Q: What are the two sequences?

A: The target is the acetyltransferase YpeA from Pseudomonadota: MIEIVDVDLSRPGHAQAVPALIAAYARDDMGGGKALPEEVIAVLAQRLRERPDYFGVLAFDGSMPVGLINCFEGFSTFLARPLVNIHDVYVAPGYRGQALARRMLDRVEQVARQHGCAKLTLEVLEGNAAALASYSKFGFDSYALDPQNGRAMFWQKVL

The starting minibinder, 83 residues long, is: MKKTVPFPVKLPSKNPDTGNQAVVEAEVEAENEEELKEKLKELAEEQEEEAKKEGFNAILMIPKVESTPEGVKAIAEIFLYKE

Q: Where do they meet?

A: The target offers a helical face around Q16 and A20, a strand carrying M64 and P65, and a loop around G94. From the binder's helix, K37 hydrogen-bonds to the target's G94 backbone, L40 contacts M64, and K41 forms a salt bridge with D61. From its strands, I59, F79 and Y81 meet the target's S63, Q16 and P12/G13, respectively. All structures and outcomes here are computed, not measured.

Q: In the first trial, where does I59V+L60A land relative to the starting design?

A: Far below it, with no reliable pose predicted. Both mutations shrink second-strand side chains near the target's S63, which may remove nonpolar surface needed for docking or folding.

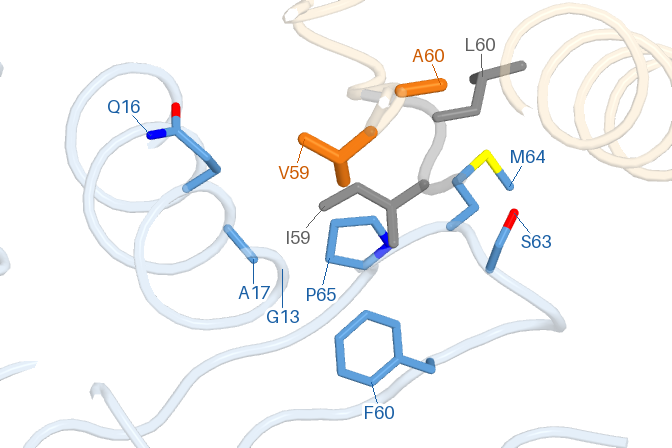
Binder mutations I59V+L60A near target S63 and P65, with old side chains gray, new ones orange and target residues blue. Each close-up shows one of several predicted models, with close polar atoms joined by dashes; the text follows the consensus of the predictions, so the two can differ.

Q: Does K14N+F79E+Y81Q strengthen or weaken the complex?

A: It is predicted to weaken it greatly, leaving no convincing pose. Binder loop residue K14 has no steady contact to lose, so the likelier cause is swapping two third-strand aromatics, which cover the target's P12, G13 and Q16, for polar groups.

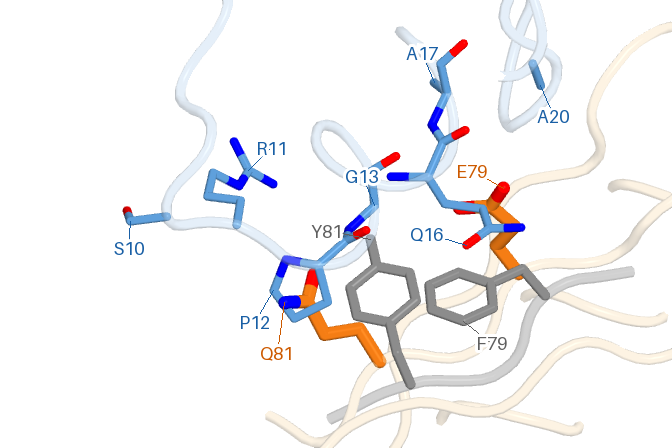
F79E+Y81Q overlaid on the starting pose, near target P12, G13 and Q16.

Q: Should E27V+K53D+L60K be considered a downgrade?

A: Yes, a large predicted one, again without a dependable pose. Of these binder residues, only L60 reaches the target, grazing S63 and P65. A charge may be unwelcome there, though the other mutations could disturb the fold.

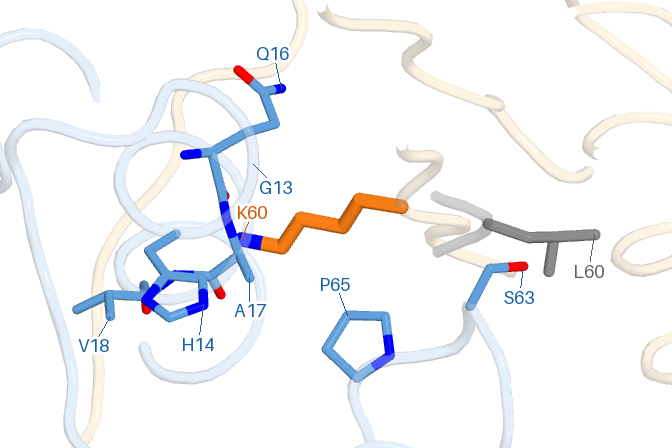
L60K overlaid on the starting pose, near target S63 and P65.

Q: Is binding impaired by K37S+A44K+L60Q?

A: Yes, severely in the prediction, and the pose is uncertain. Serine is probably too short to keep the binder's hydrogen bond to target G94, while lysine and glutamine bring bulk or polarity near target S63.

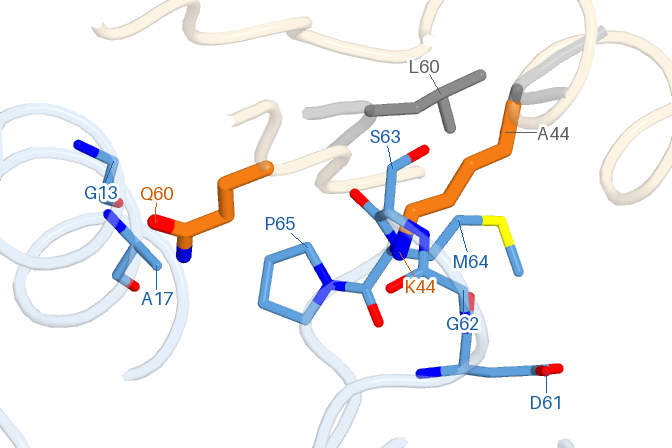
A44K+L60Q overlaid on the starting pose, near target S63, M64 and P65.

Q: Does I62V+P63E+F79W undermine what the starting design does well?

A: No, it is predicted to build on it and becomes the running best. The pose shifts. Where the binder's F79 meets only target Q16, the broader W79 also covers A20, A23 and I41. Binder positions 62 and 63, previously without steady contacts, join in: valine meets target P93, and glutamate pairs with target R27. Any of the three could contribute.

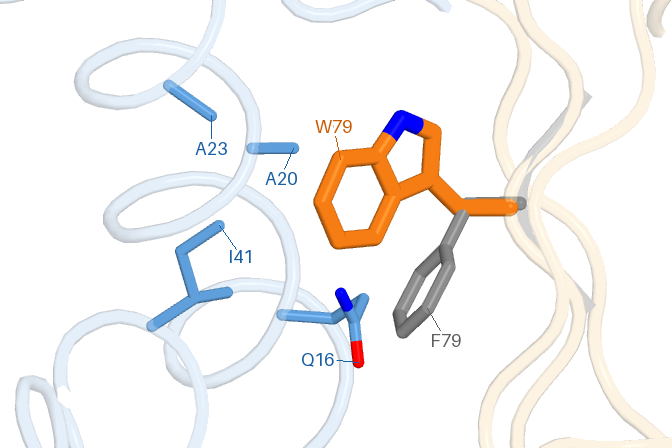
F79W, with the two binders superimposed, beside target Q16, A20, A23 and I41.

Q: Is Q21Y+K37R predicted to be the better binder?

A: Yes, and both mutations carry forward. The binder's R37 keeps lysine's contacts with target G94 and Y95 but loses a hydrogen bond to Q98, while Y21, in a loop, only brushes the target. These contacts do not clearly explain the gain.

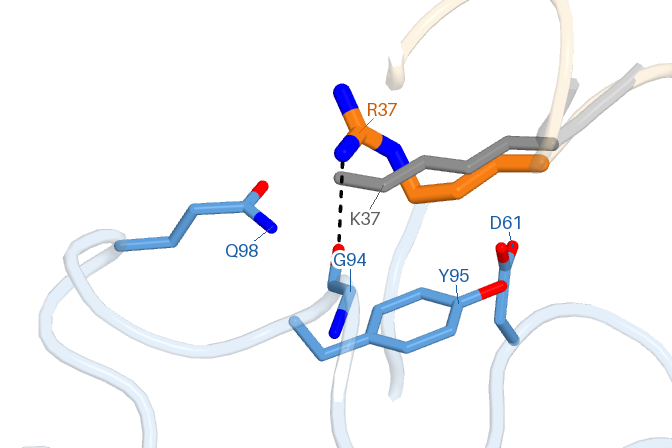
K37R beside target G94, Y95 and Q98.

Q: Where does L40I+L60T+E77A land relative to the running best?

A: On par in the prediction, so it is not kept. The binder's I40 still contacts target M64, but T60 only grazes it, and A77 gives up a salt bridge to target R27. That bridge seems dispensable, perhaps because the binder's E63 also pairs with R27.

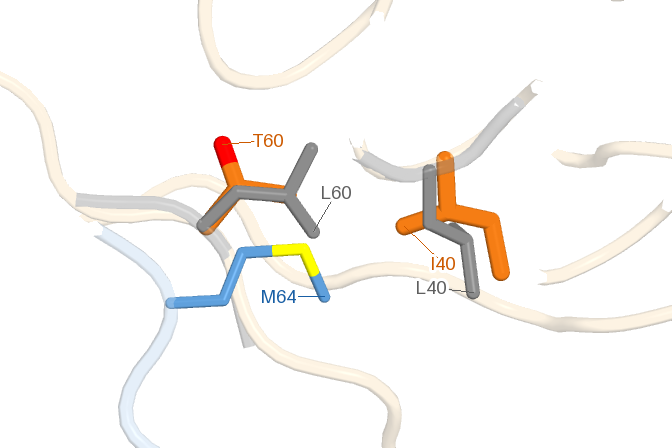
L40I+L60T beside target M64.

Q: Does K41R+I59L+M61I strengthen or weaken the complex?

A: It strengthens the modelled complex, and all three are kept. The binder's R41 retains the salt bridge to target D61 and adds contact with M1 and M64. Binder L59 meets the same residues as isoleucine. Binder I61 extends methionine's contact with target A20 to L21 and P65, plausibly fitting this nonpolar patch more snugly.

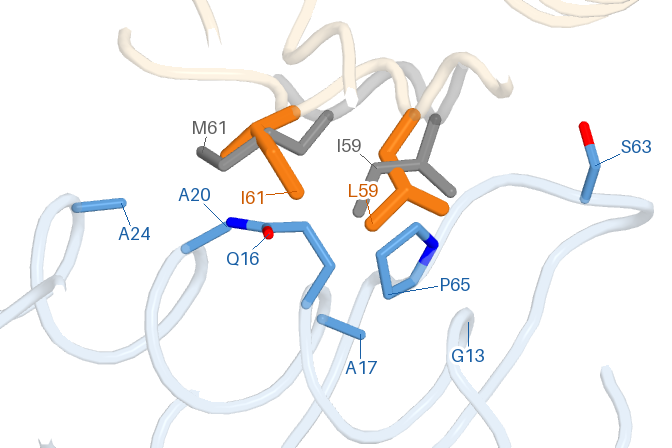
I59L+M61I near target Q16, A17, A20 and P65.

Q: Is K14R+D17F+L59Y+V62L a downgrade from the running best?

A: Yes, a predicted downgrade, although contacts grow. The binder's F17 reaches target I41 and A42, L62 adds target A92 and Y95, and Y59 hydrogen-bonds to the target's G13 backbone. Binder R41 loses target M64, so tyrosine may crowd the interface, but the cause is unclear.

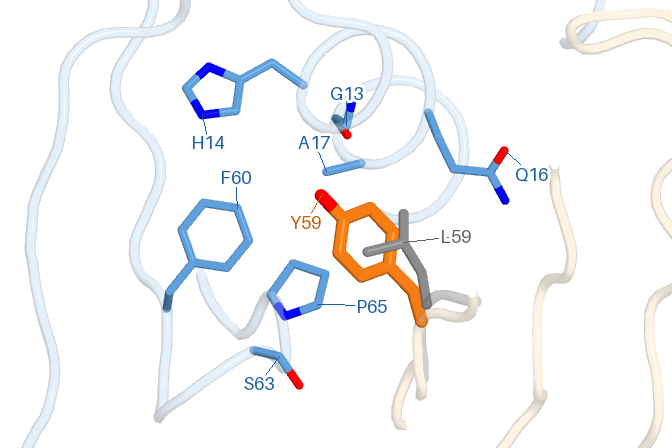
L59Y among target G13, Q16, A17, F60 and P65.

Q: Is binding impaired by D17Q+L59R+Y81Q?

A: Yes, predicted binding is greatly impaired. The binder's R59 loses target A17 and P65, and its Q81 loses target P12 and G13, leaving both on Q16 alone. Polar side chains probably cover these nonpolar surfaces poorly.

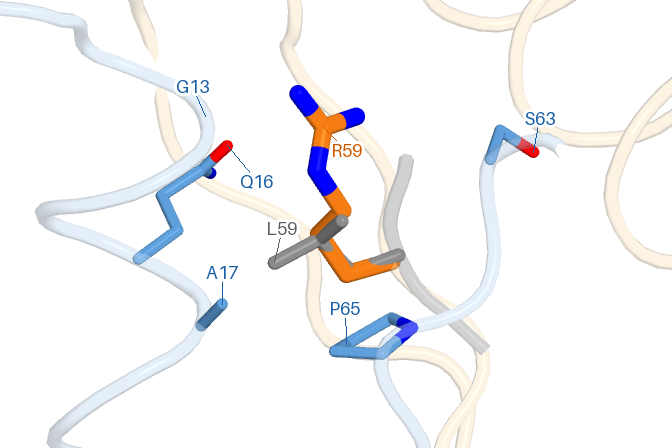
L59R near target Q16, A17 and P65.

Q: Does R41K+L59I undermine what the running best does well?

A: No, it keeps pace in the prediction, without replacing it. The binder's K41 still pairs with target D61, and I59 keeps leucine's contacts. Since undoing these two mutations costs little, M61I probably supplied most of that earlier gain.

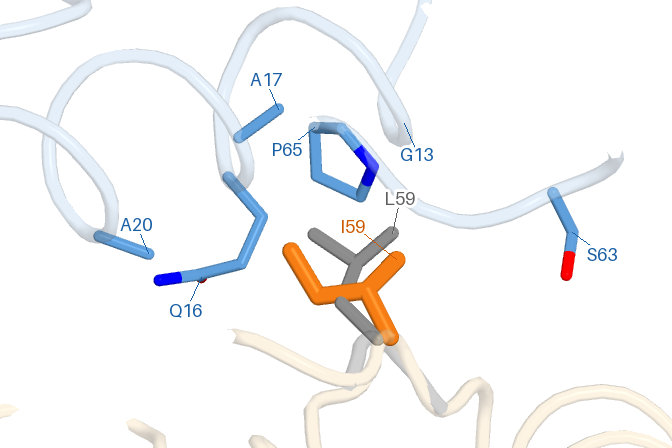
L59I beside target Q16, A17 and P65.

Q: Is I61V+V62L+E83Q predicted to be the better binder?

A: No, comparable, so the running best stays. The binder's smaller V61 loses target L21, its larger L62 gains target A92 and Y95, and Q83 touches target P12 as glutamate does. Either these changes offset each other or both strand positions tolerate modest size differences.

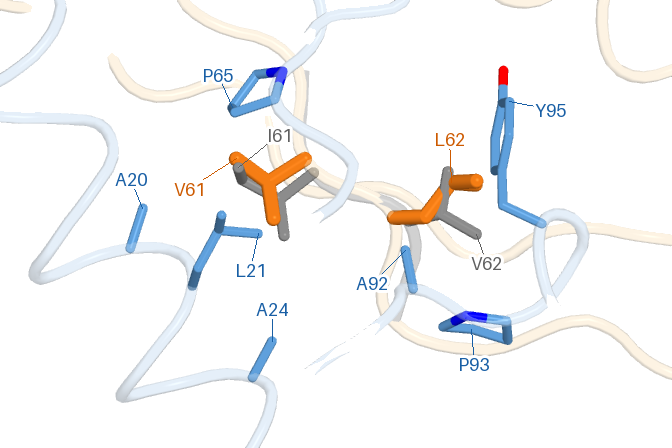
I61V+V62L near target A20, L21, A92, P93 and Y95.

Q: Where does Y81P+E83A land relative to the running best?

A: Below it, as predicted binding goes. Both binder positions lose target P12, and the binder's R41 and A44 lose target M64. Proline lacks tyrosine's broad ring and a backbone hydrogen-bond donor, so it may also distort the strand.

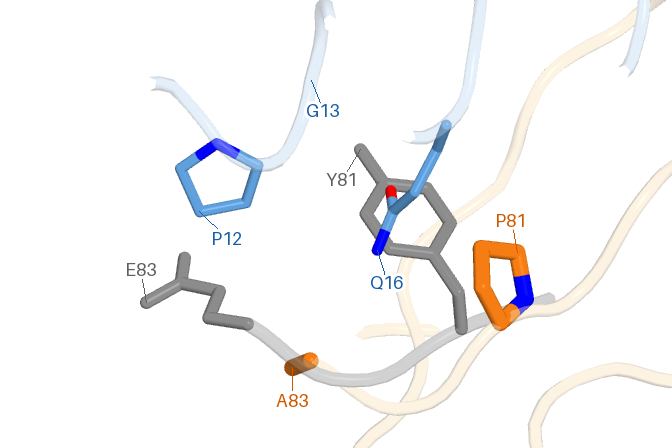
Y81P+E83A beside target P12, G13 and Q16.

Q: Does S13E+G19K+I75K+E83Q strengthen or weaken the complex?

A: It is predicted to strengthen it, and all four carry forward. In a binder loop, K19 forms a salt bridge with target E38, where glycine has no steady contact. That is the likeliest contributor, though it is not tested alone. The binder's E13 and K75 make no steady contact, and Q83 only skims target P12.

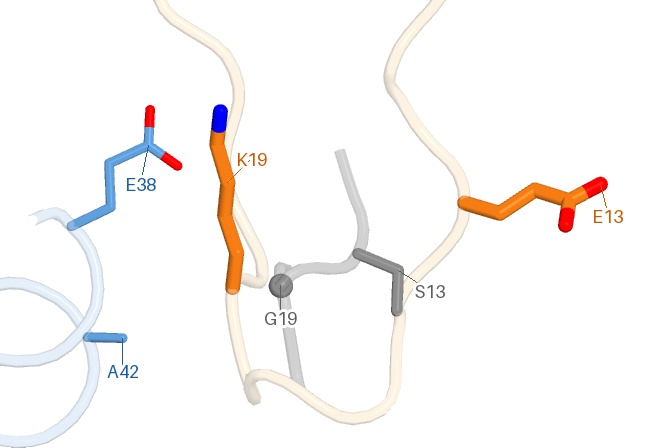
S13E+G19K, with target E38 and A42.

Q: Should T18P+E48K+K82R be considered a downgrade?

A: No, the prediction is essentially a lateral move, and it is not kept. The binder's K48 loses glutamate's hydrogen bond to target S63, but binder E45 makes one instead, possibly compensating. Contacts at binder positions 18 and 82 remain minimal or absent.

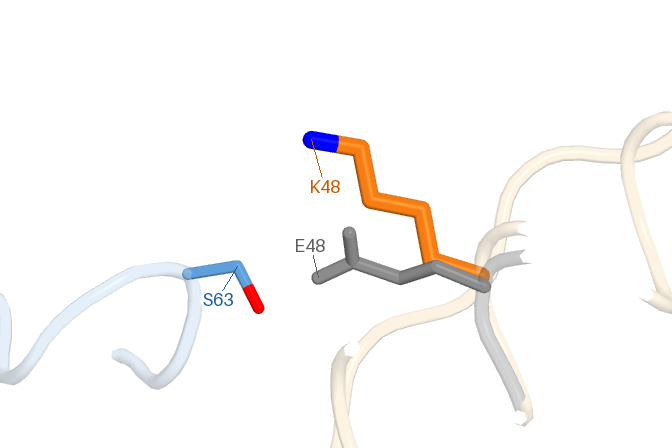
E48K beside target S63.

Q: Which design is best overall?

A: The one completed by S13E+G19K+I75K+E83Q, predicted to bind far better than the start, with a confidently modelled interface: MKKTVPFPVKLPEKNPDTKNYAVVEAEVEAENEEELREKLRELAEEQEEEAKKEGFNALLIVEKVESTPEGVKAKAEIWLYKQ

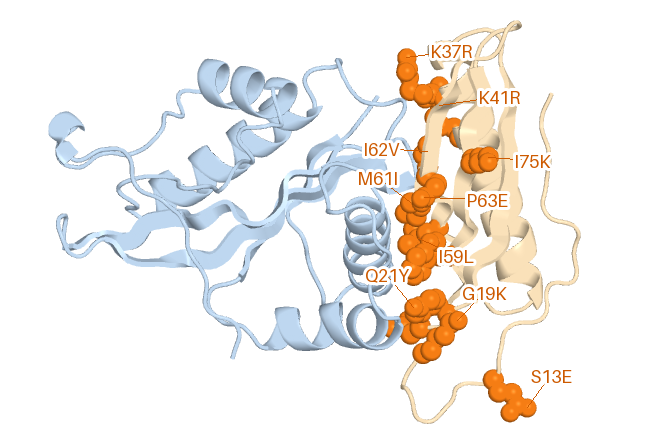
The final complex, with the target pale blue, the binder pale orange and side chains differing from the start as orange spheres.

Q: What does this target want from a binder?

A: The predictions favor a nonpolar strand surface: leucine or isoleucine at binder position 59 against target A17 and P65, isoleucine or valine at 61 against target A20, and valine or leucine at 62 against target P93. Binder L40 and L60 cover target M64, while the aromatics W79 and Y81 spread over the target's helix from P12 to A23.

Around this core, they favor complementary charges: binder K19 for target E38, lysine or arginine at binder 41 for target D61, and binder E63 for target R27. Arginine at binder 37 supplies a hydrogen bond to the target's G94 backbone.

They argue against charge or tyrosine at binder 59, losing the aromatics at 79 and 81, and alanine, lysine or glutamine at 60, although threonine there is tolerated in a later design. Because mutations come in groups, these preferences are inferences, and extra contacts alone do not guarantee better predicted binding.